The target is chorismate mutase from Candidatus Marinimicrobia: MDRIKEIRKAIDSIDTDLLKLLNDRAQLAIELGEIKNELGLAIYDPTREREIIKMMLSKNDGPLDNQAVVGLFQRIIDESRRVEKFSVSSDKNITAKNKQRESK

The starting antibody Fv, numbered sequentially along each chain: VH: EVKLVESGGGLVQPGGSLKLSCATSGFDFGFHTMYWVRQNSEKRLEWVAFIMSSETVKFYADIVKGRFTISRDNAKNTLYLQMSRLKSEDTAMYYCTRYELKLSPPQGVIKYLVDWGQGTLVTVSA VL: DIQMTQTTSSLSASLGDRVTISCRASQDIKRRLNWYQQKPDGTVKLLIFYTNKLQSGVPSRFSGSGSGTDYSLTISNLEQEDIATYFCQQFRLLSTTFGGGTKLEIL

Predicted complex (target, then binder):
Amino acid sequence: MDRIKEIRKAIDSIDTDLLKLLNDRAQLAIELGEIKNELGLAIYDPTREREIIKMMLSKNDGPLDNQAVVGLFQRIIDESRRVEKFSVSSDKNITAKNKQRESK
Amino acid sequence: EVKLVESGGGLVQPGGSLKLSCATSGFDFGFHTMYWVRQNSEKRLEWVAFIMSSETVKFYADIVKGRFTISRDNAKNTLYLQMSRLKSEDTAMYYCTRYELKLSPPQGVIKYLVDWGQGTLVTVSA
Amino acid sequence: DIQMTQTTSSLSASLGDRVTISCRASQDIKRRLNWYQQKPDGTVKLLIFYTNKLQSGVPSRFSGSGSGTDYSLTISNLEQEDIATYFCQQFRLLSTTFGGGTKLEIL
């Protein structure tokens, strides 16, 4: 009973740290999107995405298997791409909508 | 109520060291990126360093790289700035600030420094 | 680095007046422009973010406008408590920069 509670508390702490790391990573993805927008570069970079996956597999010492690592990091990369796009398309939409609201 | 309280400023000779602290309360410190911003004798504000919530992602203004180290202790809700090899141009009021980011479709990315401490004065003089 | 310029360093006005403080960026900052108020005691607070959005608790007599490289803060119906220095800030990138400030004095 007490051991289960202590393990769950430890997992809760790990999950909190994971959330912080994921959001820090997302903030860096947003910054990268701003830079790419300035340089006219595309958001989707499949070469870089494959490099990230290969690097994680080379470091994986378990207990998660390689299939699990690929699935998790592919999802992280997909969500990073989603937030990165805020830097490109929303600037144009914001300007048009702000003019609309101010005329009302 | 959000509080940011800086301390550790003082008078130091060129080449000296100081460590600034910022004690925080009233918000979930461990989930916020924090900035140090300074105001020099000419009253210009400039960012010095920031550290993200995981404690590992740190960035520095070019003029302080290699001399200053930002750190945080999320368990103590405290932000730090270790300053080394101080120069006269480092003389400033140092502010602890809380960064906030919103993703706001269709507006996009919105960033600002929502809360500021009162500052701690660092004077570097022979 | 994106340079932020406030060409007016000091401004005098009377109670009840309307004043406008200008801020110019060295390149397009895509409306990522904030305004801060620094009271004479050194206290700094956020007034406006993203060009024209008021921070909670800020009186509606404060407003912001602009786009591209040119931005402004307008204070209508000046009150004694508005004696302060006003700073613009670009926050397009995490390496944020500030204008030199405009000190507002009330006659």
């Amino acid at each position: 009973m007490d051991r289960i509670k202590e393990i769950r508390k430890a997992i809760d702490s790990i999950d909190t740290d994971l959330l912080k790391l994921l959001n820090d990573r997302a903030q860096l993805a947003i910054e990268l999107g701003e830079i790419k927008n300035e340089l006219g570069l595309a958001i989707y970079d499949p070469t870089r995405e494959r490099e990230i996956i290969k690097m994680m597999l080379s470091k994986n010492d378990g207990p998660l298997d390689n299939q699990a690592v690929v699935g998790l990091f592919q999802r992280i990369i997909d969500e990073s791409r989603r937030v990165e796009k805020f830097s490109v398309s929303s600037d144009k939409n914001i300007t048009a909508k702000n003019k609309q609201r101010e005329s009302k | 109520e959000v509080k940011l309280v800086e301390s550790g400023g003082g008078l130091v000779q060129p080449g000296g060291s100081l460590k600034l602290s910022c004690a925080t309360s009233g918000f979930d410190f461990g989930f916020h990126t924090m900035y140090w911003v300074r105001q020099n004798s000419e009253k210009r504000l400039e960012w010095v360093a920031f550290i993200m919530s995981s404690e590992t992602v740190k960035f520095y203004a070019d003029i302080v790289k290699g001399r200053f180290t930002i750190s945080r202790d999320n368990a103590k809700n405290t932000l730090y700035l270790q300053m080394s090899r101080l120069k006269s141009e480092d003389t400033a009021m140092y502010y602890c600030t809380r960064y906030e980011l919103k993703l706001s479709p269709p507006q996009g990315v919105i960033k600002y420094l929502v809360d500021w401490g009162q500052g701690t004065l660092v004077t570097v003089s022979a | 680095d994106i340079q932020m310029t406030q060409t007016t360093s000091s401004l005098s006005a009377s109670l009840g007046d309307r004043v406008t403080i200008s801020c110019r960026a060295s390149q397009d900052i895509k409306r990522r422009l904030n305004w801060y108020q620094q009271k004479p005691d050194g206290t700094v607070k956020l007034l406006i973010f993203y060009t024209n959005k008021l921070q909670s608790g800020v009186p509606s007599r404060f407003s912001g406008s602009g786009s591209g490289t040119d931005y402004s803060l307008t204070i209508s119906n000046l009150e004694q408590e508005d004696i302060a220095t006003y700073f613009c800030q670009q926050f397009r990138l995490l390496s944020t920069t500030f204008g030199g400030g405009t000190k507002l004095e009330i006659l």

Every structure and binding outcome here is a computer prediction, not a measurement.

## Candidate 1

The swaps are heavy G30N/Y99E and light L94I. Heavy G30 and Y99 only graze target K20 and Q27, respectively, while light L94 rests against target E31 and hydrogen-bonds to it through the backbone. Think of this set as a large downgrade to predicted binding. The pose shifts, and light I94 scarcely reaches E31. Losing that anchor may be responsible, though the heavy swaps could contribute. The start remains the reference, the best design so far.

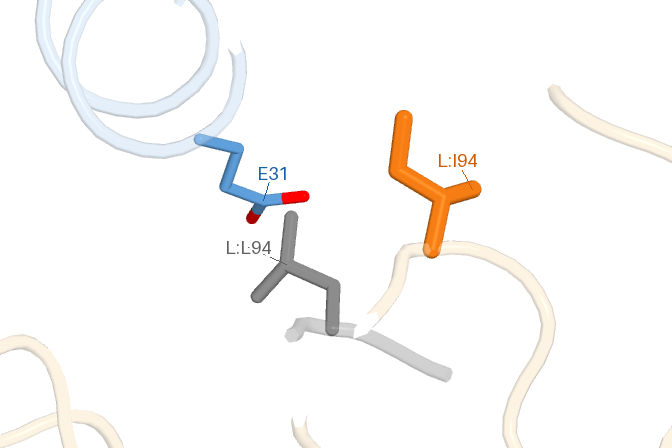
Light L94I near target E31, with the old side chain gray, the new one orange and target residues blue. Each close-up shows one of several predicted models, with close polar atoms joined by dashes; the discussion ignores those that don't recur across predictions.

## Candidate 2

In heavy G30A/F31Y/S53T, G30 grazes target K20, F31 lies against target T16, L19 and K20, and S53 hydrogen-bonds to target D24. One would expect this variant to bind more weakly than the reference. Heavy T53 preserves serine's bonds, but Y31 retains only K20. The added hydroxyl may suit that partly greasy patch poorly.

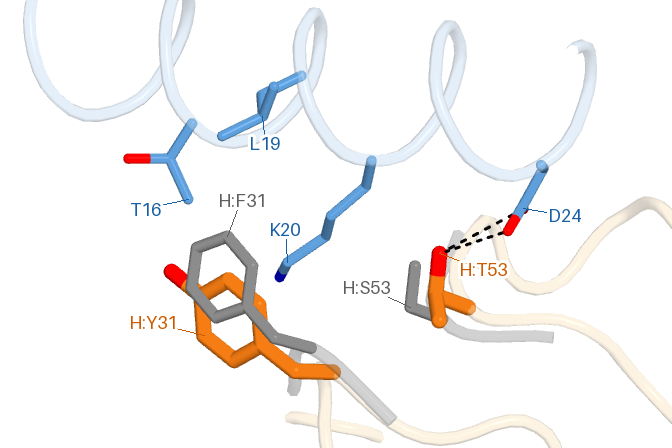
Heavy F31Y/S53T with target T16, L19, K20 and D24.

## Candidate 3

Heavy G30N returns, with light R31F/K53M. The glycine skims target K20, and neither light residue has a steady partner. Computed for these swaps: essentially unaltered binding, so the reference stays. Heavy N30 hydrogen-bonds to K20 and light F31 meets target I94, without evident benefit. G30N thus looks an unlikely cause of candidate 1's drop.

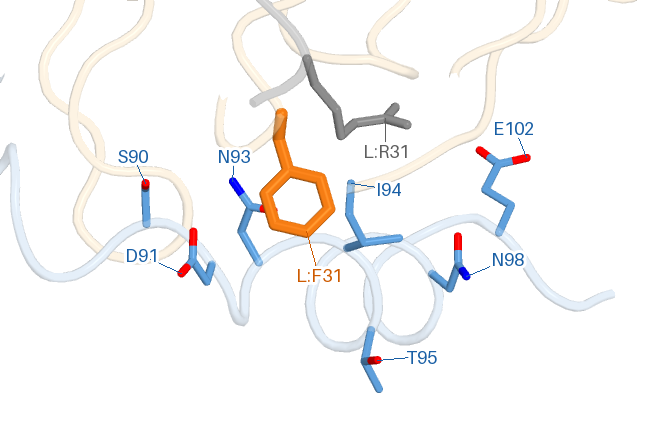
Light R31F near target D91, I94 and T95.

## Candidate 4

Heavy G30K/S53R and light R31K replace two neighbors of target K20, the serine also bonding to target D24, and a light arginine with no steady contact. Think of them as a predicted downgrade. Heavy R53 forms a salt bridge with D24, while heavy K30 lies against target T16 and K20. Two new positive charges beside a lysine may cost more than the bridge repays.

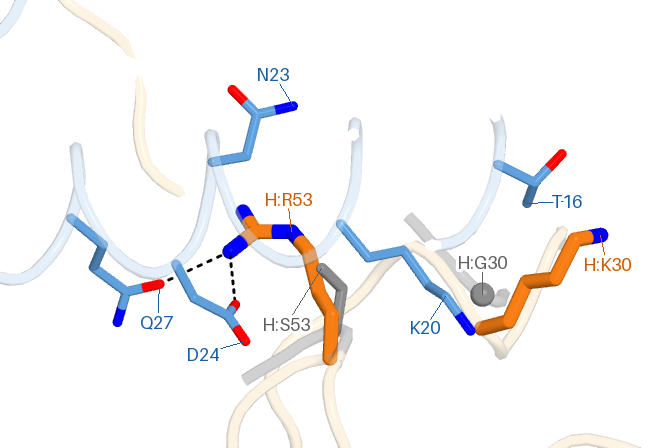
Heavy G30K/S53R with target T16, K20, N23, D24 and Q27.

## Candidate 5

Next come heavy F59W/P106I and light N52F. Heavy F59 sits against target L28, heavy P106 brushes target S90 and I94, and light N52 has no steady partner. One would expect this variant to bind more tightly, and it becomes the reference. Heavy W59 reaches target E31, while heavy I106 stays marginal and light F52 makes no steady contact. The larger ring is a plausible contributor, but it is not tested alone.

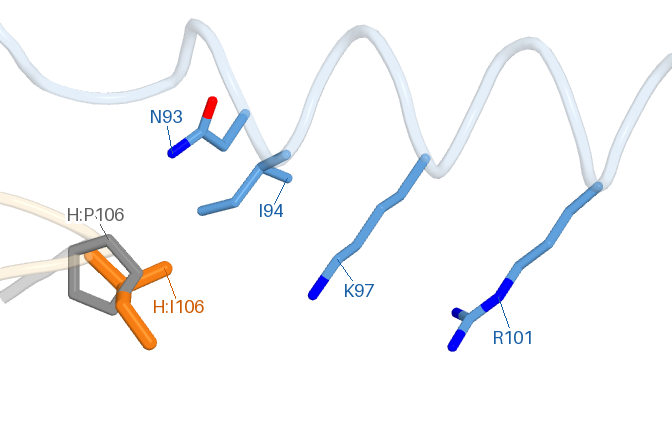
Heavy P106I near target N93, I94, K97 and R101.

## Candidate 6

Before heavy T33Q/M52H and light L94K, heavy T33 hydrogen-bonds to target Q27, heavy M52 covers target D24 and Q27, and light L94 holds target E31. Computed for this trio: much weaker binding. Both new heavy residues make hydrogen bonds, but light K94 loses E31 despite its complementary charge, and the pose shifts. Leucine's fit may matter more here than charge pairing.

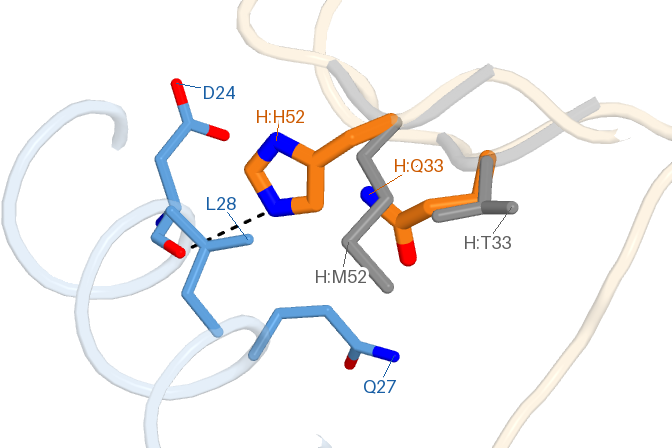
Heavy T33Q/M52H with target D24, Q27 and L28, the old binder overlaid on the new pose.

## Candidate 7

In heavy G30K/S104A/V109I, G30 grazes target K20, S104 grazes target F86, and V109 nestles against target I30 and F86. Think of the combination as a downgrade in modelled binding. Heavy I109 adds target S87, but heavy L103 loses target I30 and V83. The bulkier isoleucine may displace its loop neighbor, although G30K, shared with candidate 4, is also suspect.

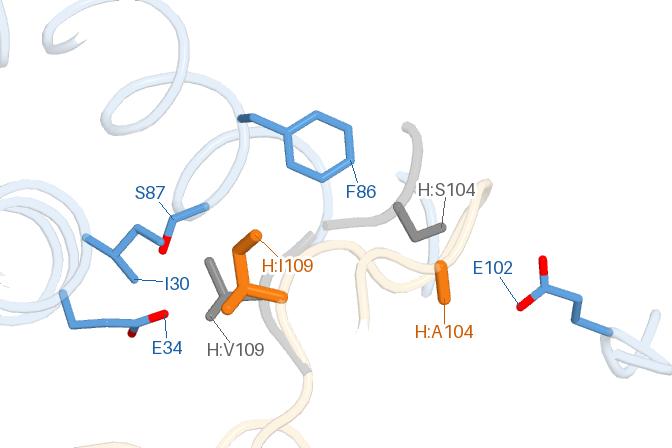
Heavy S104A/V109I near target I30, F86 and S87.

## Candidate 8

Heavy T33I/S53R/E55G replaces the threonine bonded to target Q27, the serine bonded to target D24, and a glutamate at the edge of D24. One would expect tighter binding than the reference offers, and all three swaps carry forward. Heavy I33 leans on Q27, whose hydrogen bond passes to heavy Y99. Heavy R53 forms a salt bridge with D24 and bonds to the backbone of target N23.

Removing the glutamate plausibly relieves repulsion from D24. S53R also appears in the weaker candidate 4, so its value may depend on the accompanying swaps.

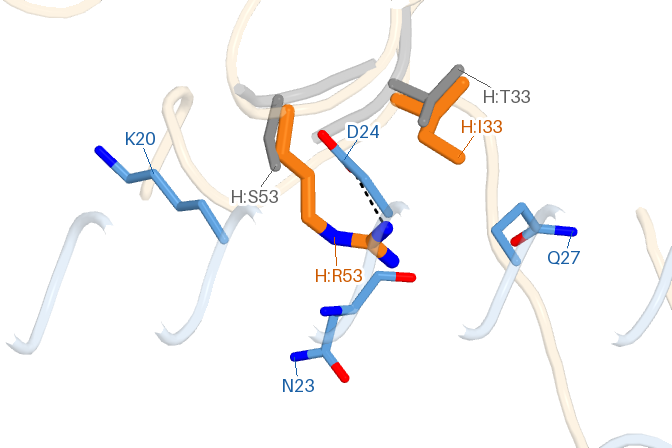
Heavy T33I/S53R with target K20, N23, D24 and Q27.

## Candidate 9

The swaps are heavy Y99I and light K53R/R92T. Heavy Y99 now bonds to target Q27, light K53 skims target S103, and light R92 pairs with target E38. Computed for this set: far weaker binding. Heavy I99 loses Q27, and light T92 only brushes target E34. Both short replacements give up a polar anchor, which probably explains the drop, even though light K30 takes over E38.

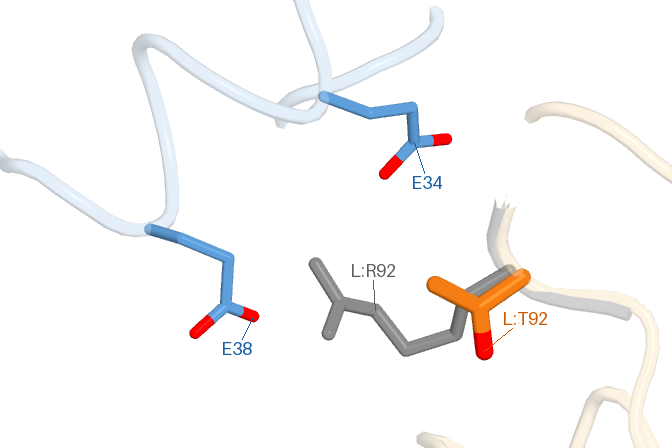
Light R92T near target E34 and E38.

## Candidate 10

Heavy R53A/Y99F and light L93S alter the partners of target D24, target Q27 and the target's E31/E34/I35 patch, respectively. Think of this as a downgrade to expected binding. Heavy A53 keeps the backbone bond but not the salt bridge, heavy F99 touches Q27 without a hydroxyl to bond it, and light S93 hardly reaches E31. Any of these losses could matter.

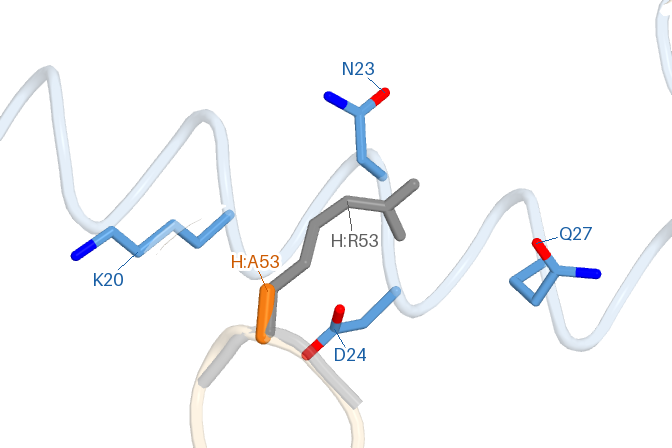
Heavy R53A with target K20, N23, D24 and Q27.

## Candidate 11

Here the swaps are heavy L101E/G108M and light L54T. Heavy L101 brushes target Q27 and I30, heavy G108 brushes target F86 and S89, and light L54 has no steady contact. One would expect this variant to bind more weakly than the reference. Heavy E101 hydrogen-bonds to Q27, but heavy Y99 no longer lies against it, and heavy M108 finds no partner. An acid may be unwelcome near this glutamate-rich helix, or the loop may need glycine's flexibility.

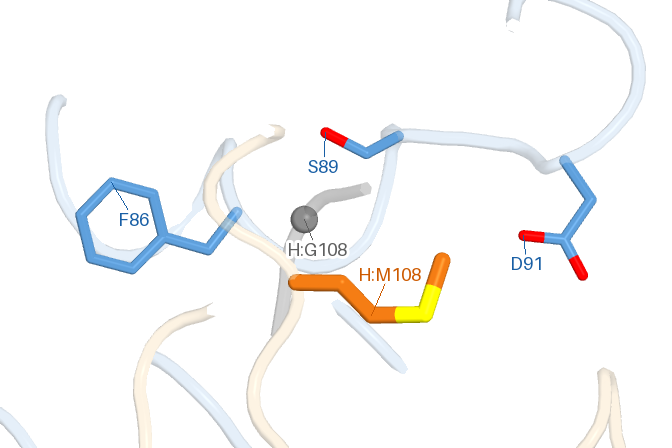
Heavy G108M near target F86, S89 and D91.

## Candidate 12

In heavy L101D/S104F/K111F, L101 has slight contact with target Q27 and I30, S104 skims target F86, and K111 forms a salt bridge with target E31. Computed for these swaps: much weaker binding. Heavy F111 settles against Q27 instead, and heavy I33 loses its contact there. Removing a positive charge while adding a negative one probably works against this acidic surface.

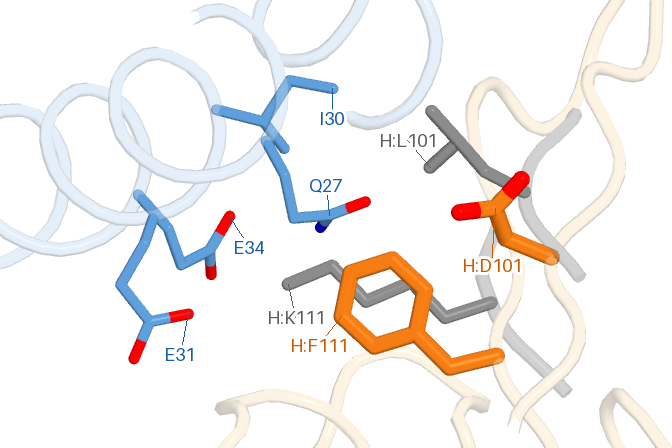
Heavy L101D/K111F with target Q27, I30, E31 and E34.

## Candidate 13

Heavy M52K/T56V comes with light L94Q. Heavy M52 spans target D24, Q27 and L28, heavy T56 grazes target L21, and light L94 anchors target E31. Think of this as a large predicted downgrade. Heavy K52 gains a salt bridge to E31, but heavy K111 loses its own, and heavy W59, light L93 and light Q94 all loosen from E31. The new bridge apparently cannot replace that network.

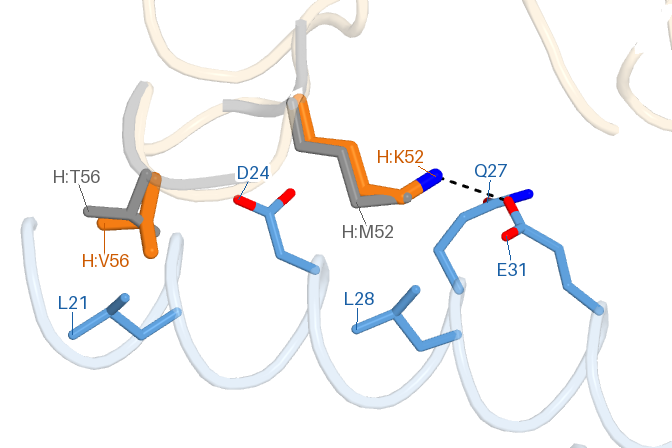
Heavy M52K/T56V with target L21, D24, Q27, L28 and E31.

## Candidate 14

The swaps are heavy L101V/K102R and light K30P. Heavy L101 skims target Q27 and I30, heavy K102 has no steady partner, and light K30 skims target N37 and D91. One would expect about the same binding, and the reference stands. Heavy V101 keeps leucine's faint contacts, while heavy R102 and light P30 make no steady ones. These positions seem peripheral, with valine tolerated where the acids may not be.

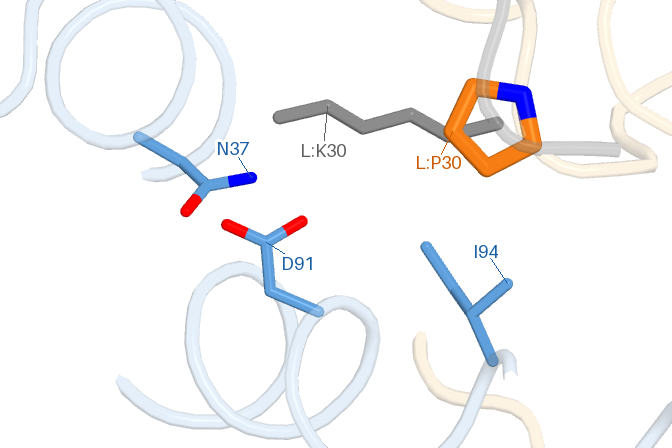
Light K30P near target N37, D91 and I94.

## Candidate 15

This candidate carries heavy G30S/S54P and light L94D. Heavy G30 grazes target K20, heavy S54 bonds to target D24 through both backbone and side chain, and light L94 holds target E31. Computed for the three: far weaker binding. The model finds no reliable placement, so chemistry is the only guide. Proline lacks both of serine's hydrogen-bond donors, and aspartate would likely repel E31.

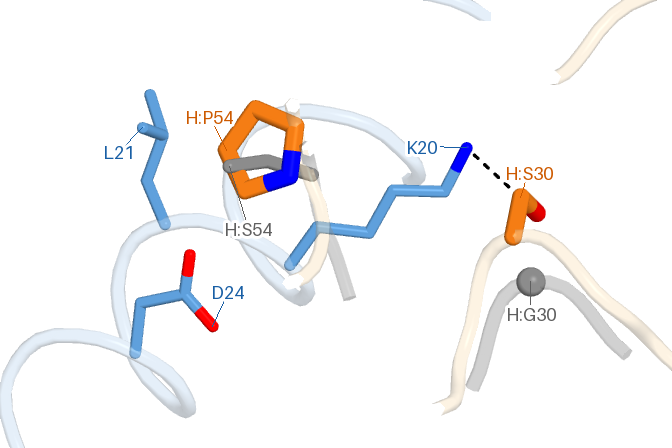
Heavy G30S/S54P near target K20, L21 and D24.

## Candidate 16

Before heavy F31Q/M52I and light R92K, heavy F31 covers target T16, L19 and K20, heavy M52 spans target D24, Q27 and L28, and light R92 pairs with target E38. Think of the result as a downgrade to modelled binding. Light K92 preserves the salt bridge, but heavy Q31 only grazes its patch and heavy I52 retains just D24. Lost hydrophobic contact is the likely cost.

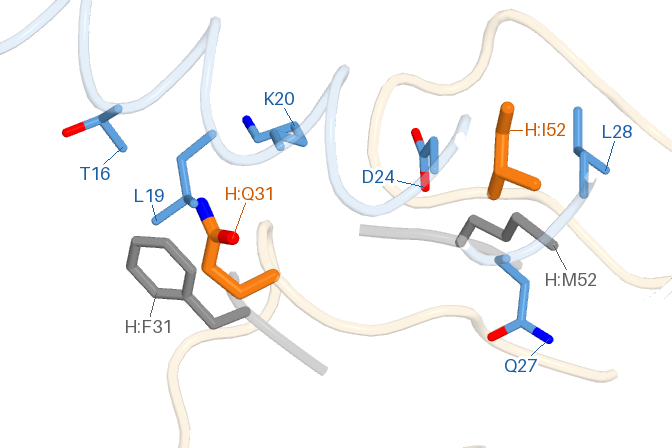
Heavy F31Q/M52I with target T16, L19, K20, D24, Q27 and L28.

## Candidate 17

Heavy F31M/L101V joins light R31W. Heavy F31 covers target T16, L19 and K20, heavy L101 brushes target Q27 and I30, and light R31 now touches target I94. One would expect binding about as tight as the reference, which stays. Heavy M31 keeps L19 and K20, suggesting that a nonpolar side chain here need not be aromatic. Light W31 extends to target T95 and N98, perhaps offset by heavy W59 and light L93 losing target E31.

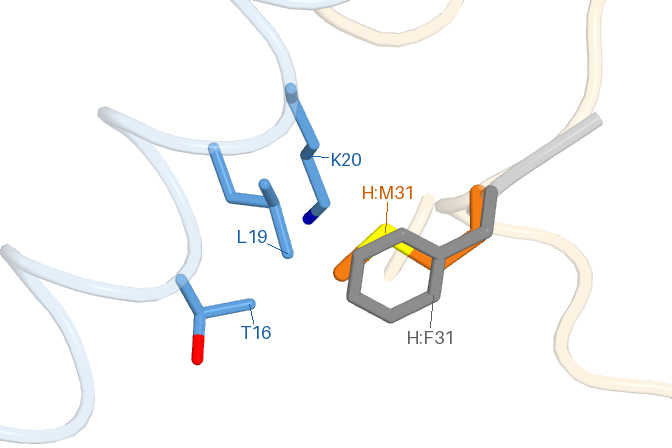
Heavy F31M with target T16, L19 and K20.

## Candidate 18

In heavy K102R/S104D with light L93F, heavy K102 has no steady partner, heavy S104 grazes target F86, and light L93 lies across target E31, E34 and I35. Computed for this set: roughly unchanged binding, so it is not kept. Light F93 covers the same patch plus target E38, and light K30 gains polar contacts, but light R32 and R92 lose their salt bridges. Gains and losses may cancel.

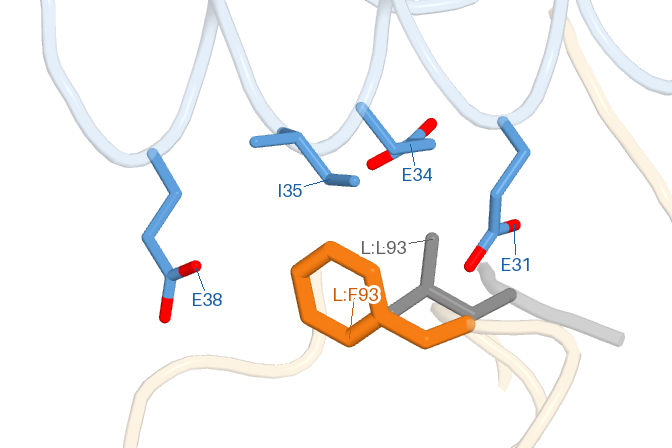
Light L93F with target E31, E34, I35 and E38.

## The resulting design

Candidate 8 is the overall best, with a confidently modelled interface and better predicted binding than the start. It carries heavy T33I/S53R/E55G/F59W/P106I and light N52F: VH: EVKLVESGGGLVQPGGSLKLSCATSGFDFGFHIMYWVRQNSEKRLEWVAFIMRSGTVKWYADIVKGRFTISRDNAKNTLYLQMSRLKSEDTAMYYCTRYELKLSPIQGVIKYLVDWGQGTLVTVSA VL: DIQMTQTTSSLSASLGDRVTISCRASQDIKRRLNWYQQKPDGTVKLLIFYTFKLQSGVPSRFSGSGSGTDYSLTISNLEQEDIATYFCQQFRLLSTTFGGGTKLEIL

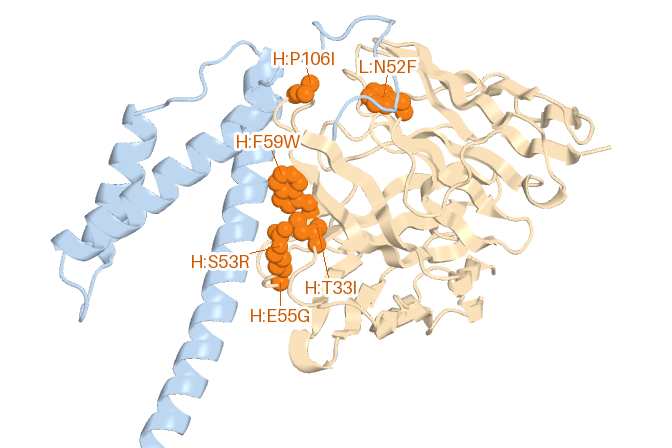
The final complex, with the target pale blue, the binder pale orange and side chains that differ from the start as orange spheres.

The predictions favor a binder that follows the target helix from T16 to E38, pairing its acids and covering the surface between them. At target D24, they favor hydrogen-bond donors and positive charge from heavy R53 and S54, perhaps helped by removing the acid at heavy 55. Target Q27 suits heavy Y99's ring and hydroxyl, with heavy I33 alongside. Target E31 and E38 suit long, positive side chains at heavy 111 and light 92.

For nonpolar cover, they favor phenylalanine or methionine at heavy 31 against target L19 and K20, heavy M52, V57 and W59 around target L28, and heavy L103 and V109 against target F86. Leucine or phenylalanine fits at light 93. Light L94 looks especially worth keeping, since every candidate replacing it has much weaker predicted binding, although none changes it alone.

The predictions disfavor sets that put acids at heavy 101, lysine at heavy 30, proline at heavy 54 or polar residues in the nonpolar positions. Extra contacts at the rim bring no clear gain, and new salt bridges do not appear to make up for loosening the hold on target E31.